# Designing a minibinder for a high-mobility group chromatin protein

A surface that mixes greasy side chains with positive charges poses a chemical problem: covering its nonpolar patches can also strip water from the charged groups beside them. The target here, a high-mobility group non-histone chromatin protein from Schizosaccharomyces, presents such a surface across its helices and an adjoining loop.

Target sequence: MPRAPKSSKKKDPNAPKRNMSAFMFFSIANREKVKTENPDASFGAIGSLLGKKWKELTGDKRAPYEERAREDKDRYERERSDYDNKIINDAKKNAEKEESEEKND

Starting minibinder, 84 residues: DDDNELEIEIRLEGGYIKAEFEYKGEVKEVEVPIDDKSEEDLEIEITPAFFQFIDKYEDYFYEFMEELSDKLMDILDEVEKYRQ

Modelled complex:
Amino acid sequence: MPRAPKSSKKKDPNAPKRNMSAFMFFSIANREKVKTENPDASFGAIGSLLGKKWKELTGDKRAPYEERAREDKDRYERERSDYDNKIINDAKKNAEKEESEEKND
Amino acid sequence: DDDNELEIEIRLEGGYIKAEFEYKGEVKEVEVPIDDKSEEDLEIEITPAFFQFIDKYEDYFYEFMEELSDKLMDILDEVEKYRQ
Repeated sequence: MPRAPKSSKKKDPNAPKRNMSAFMFFSIANREKVKTENPDASFGAIGSLLGKKWKELTGDKRAPYEERAREDKDRYERERSDYDNKIINDAKKNAEKEESEEKND
Repeated sequence: DDDNELEIEIRLEGGYIKAEFEYKGEVKEVEVPIDDKSEEDLEIEITPAFFQFIDKYEDYFYEFMEELSDKLMDILDEVEKYRQ
């Protein structure tokens, strides 16, 4: 069964990327520290350790990452709105162009 | 052979999140049961398999995390719909 080509399953390159989660920001910020603390651990084991450390964080310790995630969600929502409006406006221009061509006959 | 870009495919199937990672001809599949897990727990359970998959490409860590997050957030939204 030929599913649509890869390009049809992939997002438009101009579409904004989804926001990252608080855990993802935590992982980025703490990856090197956890690697340094566990020099013999595989990269998969580092991933497990980051997950464990994240679940152990509470309250104020999570707040910086939750704020970063909230800011990135706000960024995504603004960019998505701009992207959606562009799609709508392009559709309007195409419809107006088709009407003009019909009238010029 | 256009295997120079990371390909991530994540889907819901039979009460599982099923993910397939492909890069440079290597493929890894992981399945995580959804059960009653929070979105946070589901995210955390997928991450070690992905970290292991991209182990030898550490220079691309941030870029590959963006790609994972992009696909995973869409799937987590679908999990919420599945539960309704």

All structures and binding effects described here are computed predictions, not measurements.

At the start, binder helix 1 lies against target Phe23, Gly47 and Trp54. A connecting loop passes target Phe43, and helix 2 runs across target Ile28, Met24 and Met20 toward Arg18. Each trial applies three mutations to the incumbent, the best design so far, and they are carried forward only if the result ranks better. Residues belong to the binder unless marked as the target's.

## The two helices and the target surface beneath them

Trial 1 makes Glu43Lys and Pro48Leu in helix 1 and Phe61Leu in helix 2. Predicted binding is essentially unchanged, so the starting design stays. Lys43 still touches target Ser21 but loses the hydrogen bond to it, along with contact to target Phe23 and Met24. Leu48 reaches target Phe23, while Leu61 keeps target Ile28 and leaves Arg31. Gains and losses may roughly cancel.

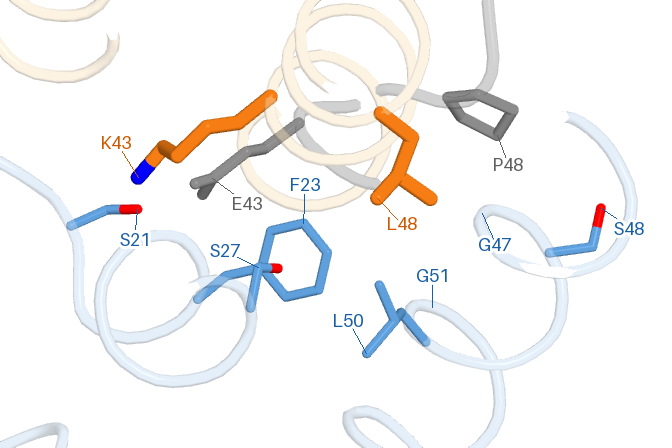
Pro48Leu and Glu43Lys near target Ser21, Phe23 and Gly47, with old side chains gray, new ones orange and target residues blue. Each close-up shows one of several predicted models, with close polar atoms joined by dashes; some don't hold up in repeat predictions, and the text doesn't count them.

Trial 2 combines Glu7Asn in strand 1, Phe51Ala in helix 1 and Asp74His in helix 2, and ranks worse. Phe51 rests against target Phe43, Gly47 and Leu50, which alanine cannot reach. His74 only grazes target Arg18, where aspartate forms a salt bridge. Either loss could matter, whereas position 7 has no lasting contact in either form.

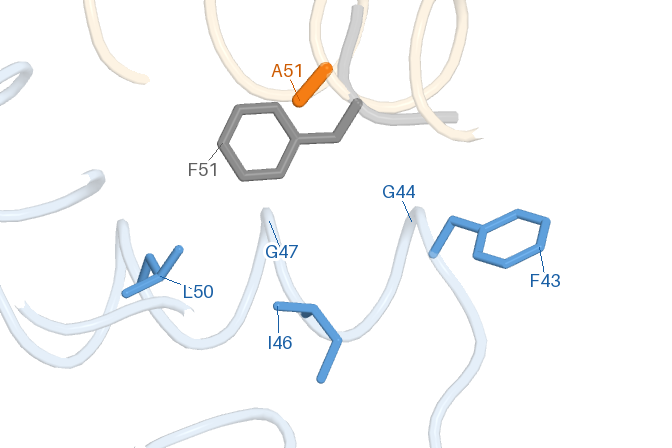
Phe51Ala beside target Phe43, Gly47 and Leu50.

Trial 3 changes helix 2 with Glu66Leu, Ser69Asn and Asp70Glu. Predicted binding is improved, and this becomes the incumbent. Leu66 offers target Met20 a nonpolar neighbour in place of a charge. Asn69 preserves the hydrogen bond to the backbone of target Asn19. The longer Glu70 keeps the salt bridge to target Lys11 and adds packing against target Arg18, although Glu67 loses its bridge to target Lys17. A closer fit is plausible, but no single mutation can take the credit.

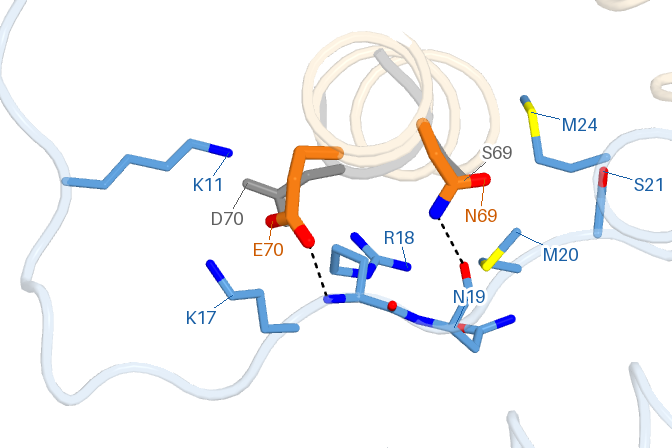
Ser69Asn and Asp70Glu near target Lys11, Arg18, Asn19 and Met20.

With Glu43Arg, Tyr62Trp and Leu66Phe, trial 4 ranks far worse. Arg43 gives up the hydrogen bond to target Ser21 and the contact with target Phe23. On helix 2, Trp62 adds contact with target Arg31, Phe66 shifts from target Met20 to Lys17, and Glu70 loses its salt bridge. Extra bulk, or a charge reversal facing a basic protein, may be responsible.

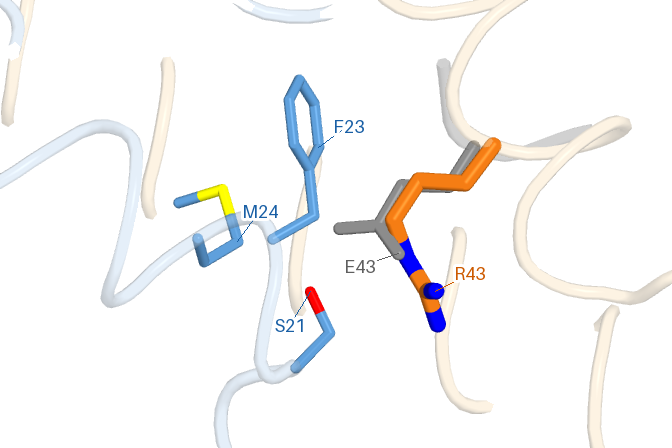
Glu43Arg beside target Ser21, Phe23 and Met24.

## Around target Arg31 and Arg18

Trial 5 introduces Phe51Asp, Phe61Tyr and Met73Ser. It ranks better, and all three are kept. Asp51 gives up the ring's contacts with target Phe43, Ile46 and Leu50 but forms a salt bridge with target Arg31, a compensation that alanine cannot offer. Tyr61 still lies against target Ile28 and Arg31, and Ser73 against target Arg18. Elsewhere, Gln52 meets target Gly44, and Asn69 gains a hydrogen bond to the backbone of target Arg18.

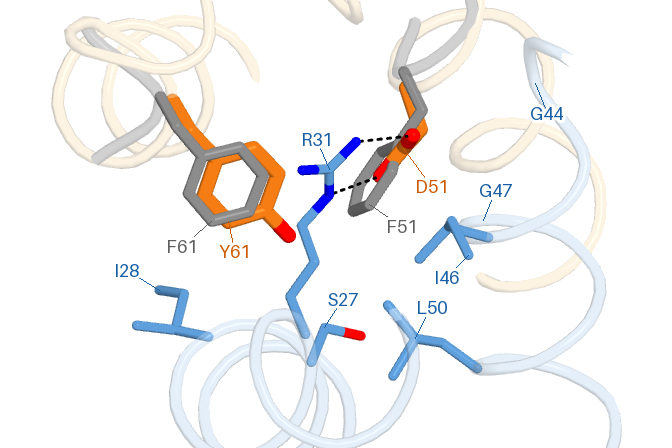
Phe51Asp and Phe61Tyr near target Ile28, Arg31 and Gly47.

In trial 6, the mutations are Asp51Glu, Leu66Phe and Asp74Arg, and predicted binding is sharply reduced. Glu51 retains the bridge to target Arg31, and Phe66 stays on target Met20. Arg74, however, puts a positive charge beside target Arg18 where a salt bridge had been. Repulsion is the likeliest explanation, though Tyr61 also leaves target Ile28 and Asn69 loses its newer hydrogen bond.

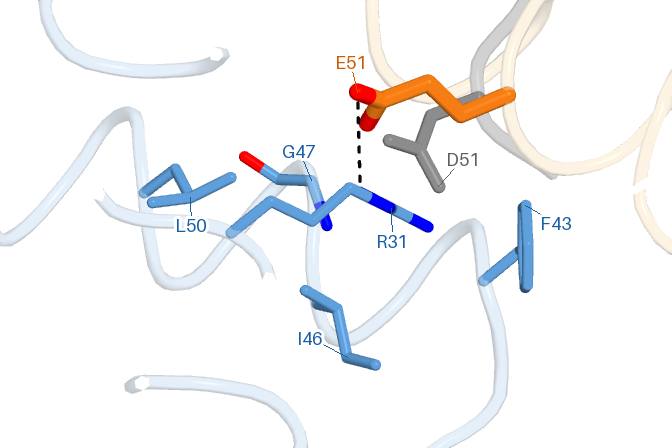
Asp51Glu beside target Arg31 and Gly47.

Trial 7 brings Glu58Tyr in the connecting loop together with Glu70Arg and Lys71Arg in helix 2. The design ranks far worse. Tyr58 forfeits the salt bridge to target Lys35. Arg70 loses both the bridge to target Lys11 and the hydrogen bond to the backbone of target Arg18, and both new arginines sit near that lysine's positive charge. These basic patches appear to need acidic partners.

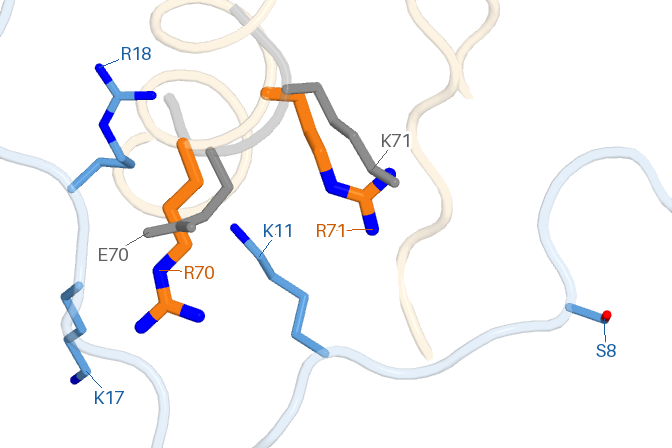
Glu70Arg and Lys71Arg near target Lys11, Lys17 and Arg18.

## Helix 1, the connecting loop and position 61

Trial 8 tests Glu40Ile, Pro48Tyr and Tyr61Phe, and predicted binding is greatly reduced. Ile40 touches target Phe23 and Trp54, but a hydrocarbon cannot reproduce glutamate's hydrogen bond to that tryptophan or its salt bridge to target Arg62. Tyr48 adds bulk over target Gly47 and Ser48 without finding new partners, and Phe61 loses target Ile28. The missing polar bonds are a likely cost.

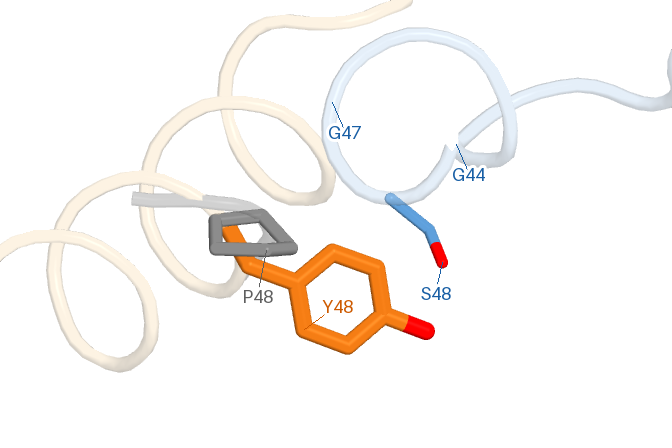
Pro48Tyr beside target Gly44, Gly47 and Ser48.

Trial 9 makes Thr47Val, Pro48Ala and Asp55Ala. It ranks better and replaces the incumbent. Val47 faces target Phe23 with a methyl in place of a hydroxyl, which suits an aromatic neighbour. Ala48 only brushes target Gly47 and Ser48, but alanine generally supports a helix better than proline. Ala55 stays on target Phe43 while giving up a salt bridge to target Arg31, which still pairs with Asp51. The gain may reflect helix stability and easier burial, since the contacts alone do not explain it.

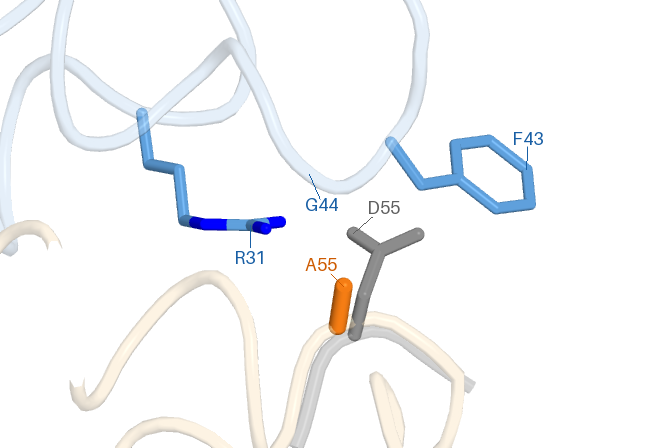
Asp55Ala near target Arg31, Phe43 and Gly44.

Asp1Ser, Tyr61Phe and Ser73Arg make up trial 10, which leaves predicted binding about the same. Position 1 has no stable contact with the target. Phe61 touches target Ile28 and Arg31 just as tyrosine does, and Arg73 adds target Asn19 to its contact with target Arg18, without evident benefit. The incumbent stays.

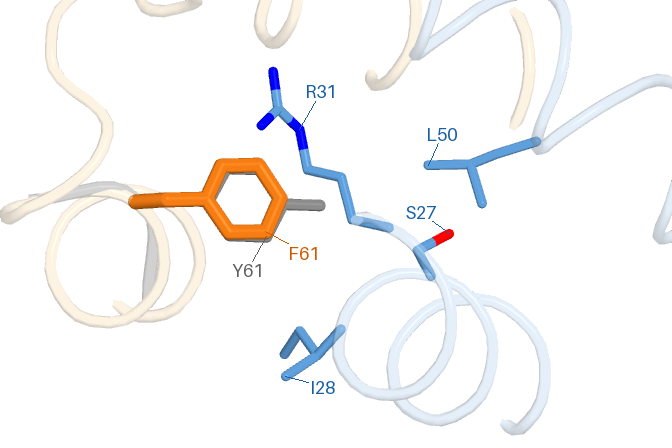
Tyr61Phe beside target Ile28 and Arg31.

Trial 11 repeats Asp1Ser and Tyr61Phe, now with Gln52Lys. Predicted binding is again essentially unchanged, and nothing is kept. Lys52 meets target Gly44 as glutamine does, and Phe61 retains its partners. Together, these two trials suggest that the hydroxyl of Tyr61 contributes little and that some positions tolerate a positive charge.

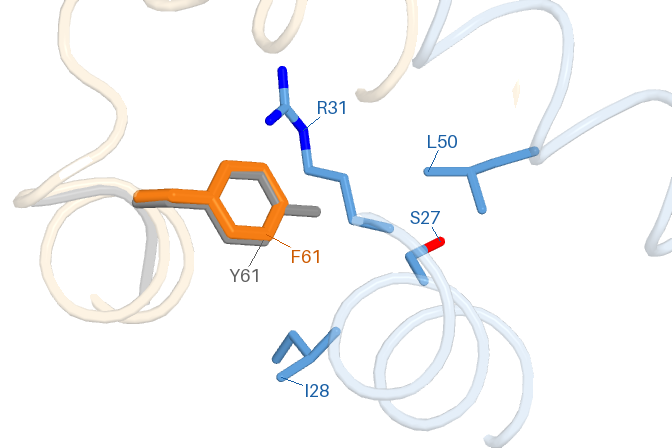
Tyr61Phe among target Ser27, Ile28, Arg31 and Leu50.

Trial 12, with Ala55Arg, Glu58Asp and Tyr61Ala, ranks worse. Arg55 reaches target Ile46 but brings its charge close to target Arg31 and Lys35. The shorter Asp58 loses the bridge to that lysine, and Ala61 no longer reaches target Ile28 or Arg31. Met65 and Tyr60 pick up those two residues, apparently without making up the difference.

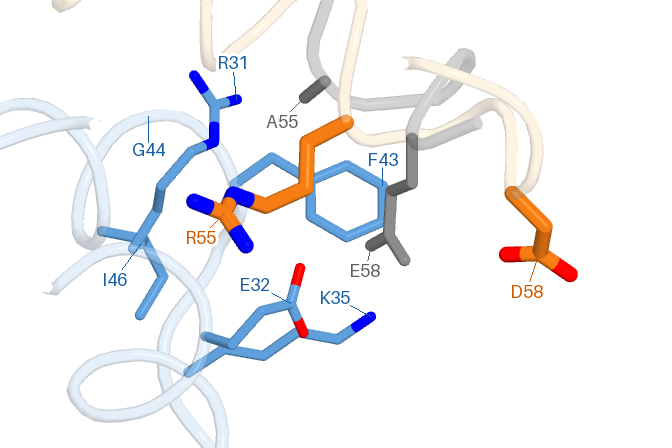
Ala55Arg and Glu58Asp near target Arg31, Lys35 and Phe43.

## The target's aromatic residues and their polar surroundings

Trial 13 applies Ile44Phe, Val47His and Asn69Met. Predicted binding is strongly reduced. Phe44 adds contact with target Trp54, and His47 with target Met24 and Gly47, yet both rings may crowd target Phe23. Met69 stays against target Met20 and Met24 but lacks the amide that bonds to the backbone of target Arg18 and Asn19. Broader contact need not mean a better fit.

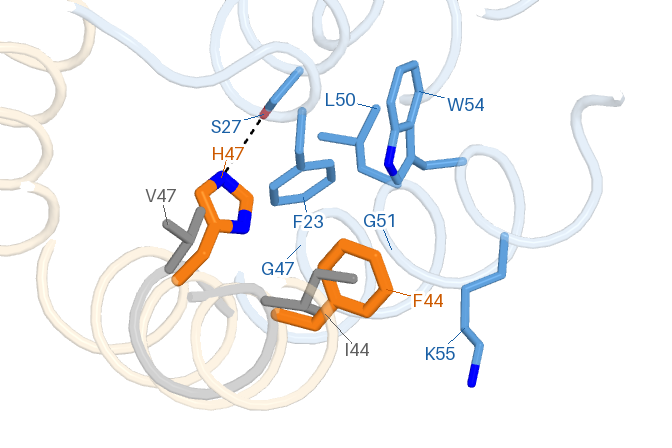
Ile44Phe and Val47His near target Phe23, Gly47 and Trp54.

Trial 14 joins Glu13Leu in strand 1 to the reversions Asp51Phe and Tyr61Phe, and it ranks worse. Position 13 has no lasting target contact. Phe51 regains target Phe43, Ile46 and Leu50 at the cost of the salt bridge to target Arg31, while Phe61 keeps its partners and adds target Phe43. Because Tyr61Phe seems harmless in trials 10 and 11, the lost bridge is the leading suspect, although an effect of Leu13 on the fold remains possible.

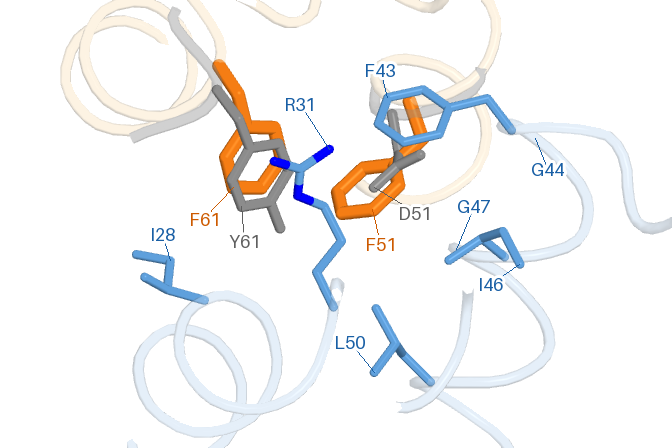
Asp51Phe and Tyr61Phe near target Arg31, Phe43 and Leu50.

For trial 15, which carries Glu40Val, Glu43Trp and Glu58Asp, predicted binding is reduced. Val40 loses the polar bonds to target Trp54 and Arg62. Trp43 trades target Ser21 and Phe23 for Met24, dropping a hydrogen bond. Asp58 this time bridges to both target Arg31 and Lys35, which points to the helix 1 mutations as the probable cause.

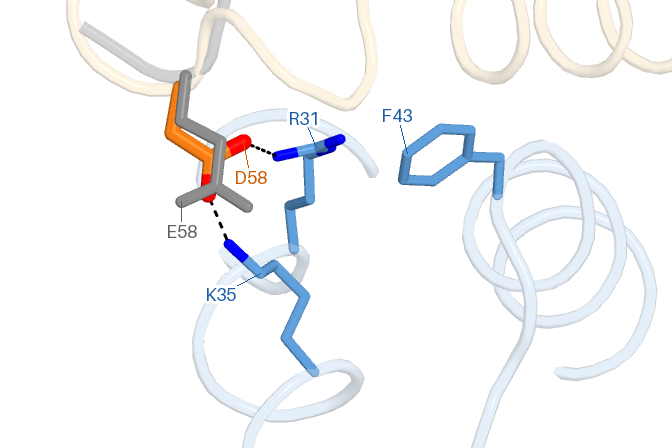
Glu58Asp beside target Arg31, Lys35 and Phe43.

Trial 16 uses Glu40Asp, Gln52Val and Ser73Gly. The result ranks worse. Asp40 keeps the bridge to target Arg62 but, being one methylene shorter, loses both packing and hydrogen bonding with target Trp54. Val52 still touches target Gly44, and the backbone of Gly73 bonds to target Arg18. Reach at position 40 may matter, but valine and glycine are also weaker helix formers than the residues they replace.

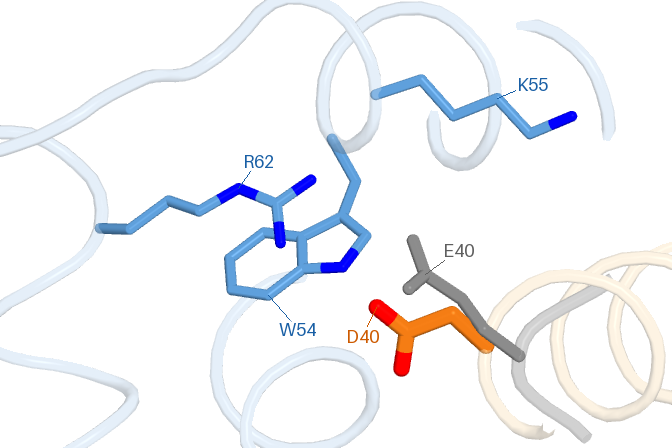
Glu40Asp near target Trp54, Lys55 and Arg62.

Trial 17 combines Ala55Leu, Tyr61Asp and Asn69Val, and ranks far worse. Leu55 adds contact with target Arg31, but Asp61 loses the ring's hold on target Ile28 and Arg31, and Glu58 parts from target Lys35. Val69, like methionine earlier, keeps the nonpolar contacts while losing the hydrogen bonds to the target backbone. Several losses probably add up.

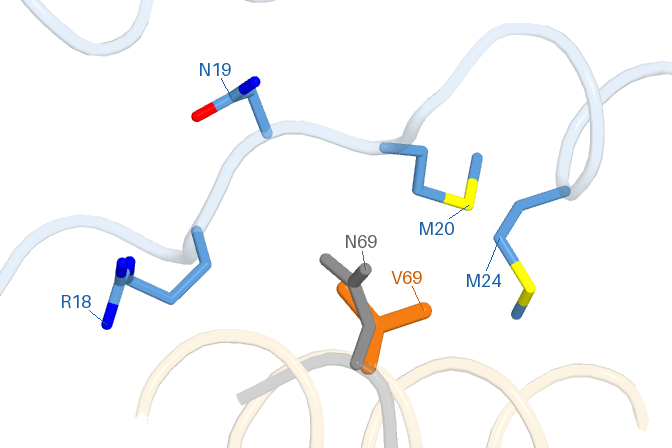
Asn69Val beside target Arg18, Asn19, Met20 and Met24.

## The whole interface

The best design is the incumbent from trial 9, which ranks far better than the start. It carries Glu66Leu, Ser69Asn and Asp70Glu from trial 3; Phe51Asp, Phe61Tyr and Met73Ser from trial 5; and Thr47Val, Pro48Ala and Asp55Ala from trial 9.

Final sequence: DDDNELEIEIRLEGGYIKAEFEYKGEVKEVEVPIDDKSEEDLEIEIVAAFDQFIAKYEDYYYEFMLELNEKLSDILDEVEKYRQ

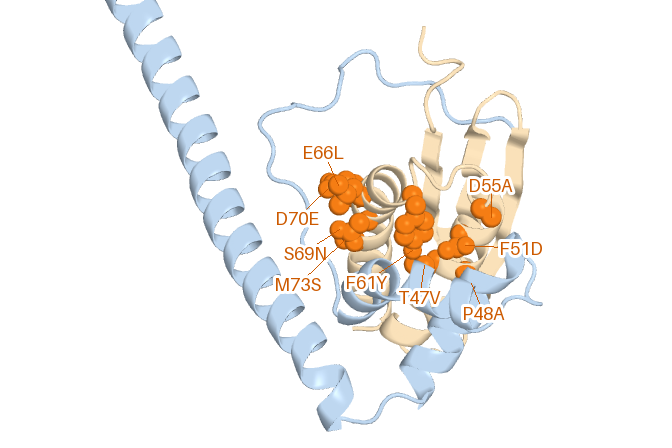
The final complex, with the target pale blue, the binder pale orange and side chains that differ from the start as orange spheres.

Because mutations come in groups, preferences at single positions are inferences. The predictions favor a nonpolar centre of moderate-sized side chains: Ile44 and Val47 on target Phe23, Met65 on target Met24 and Leu66 on target Met20. Position 61 suits a substantial side chain against target Ile28, with tyrosine and phenylalanine about equal, and alanine serves at positions 48 and 55.

Around that centre, they favor acids facing the target's basic residues: Asp51 at target Arg31, Glu58 at target Lys35, Glu70 at target Lys11, and Asp74 at target Arg18. Asp41 and Asp77 also form salt bridges but are untested. Hydrogen bonds appear to need the right reach and chemistry, as with Glu40, which spans target Trp54 and Arg62, and Asn69, which engages the backbone of the target's loop.

The predictions disfavor designs with arginine at positions 55, 70 or 74, rings at 44 and 47, or alanine or aspartate at 61. They also consistently disfavor those that trade the polar bonds at 40 or 69 for nonpolar contact alone.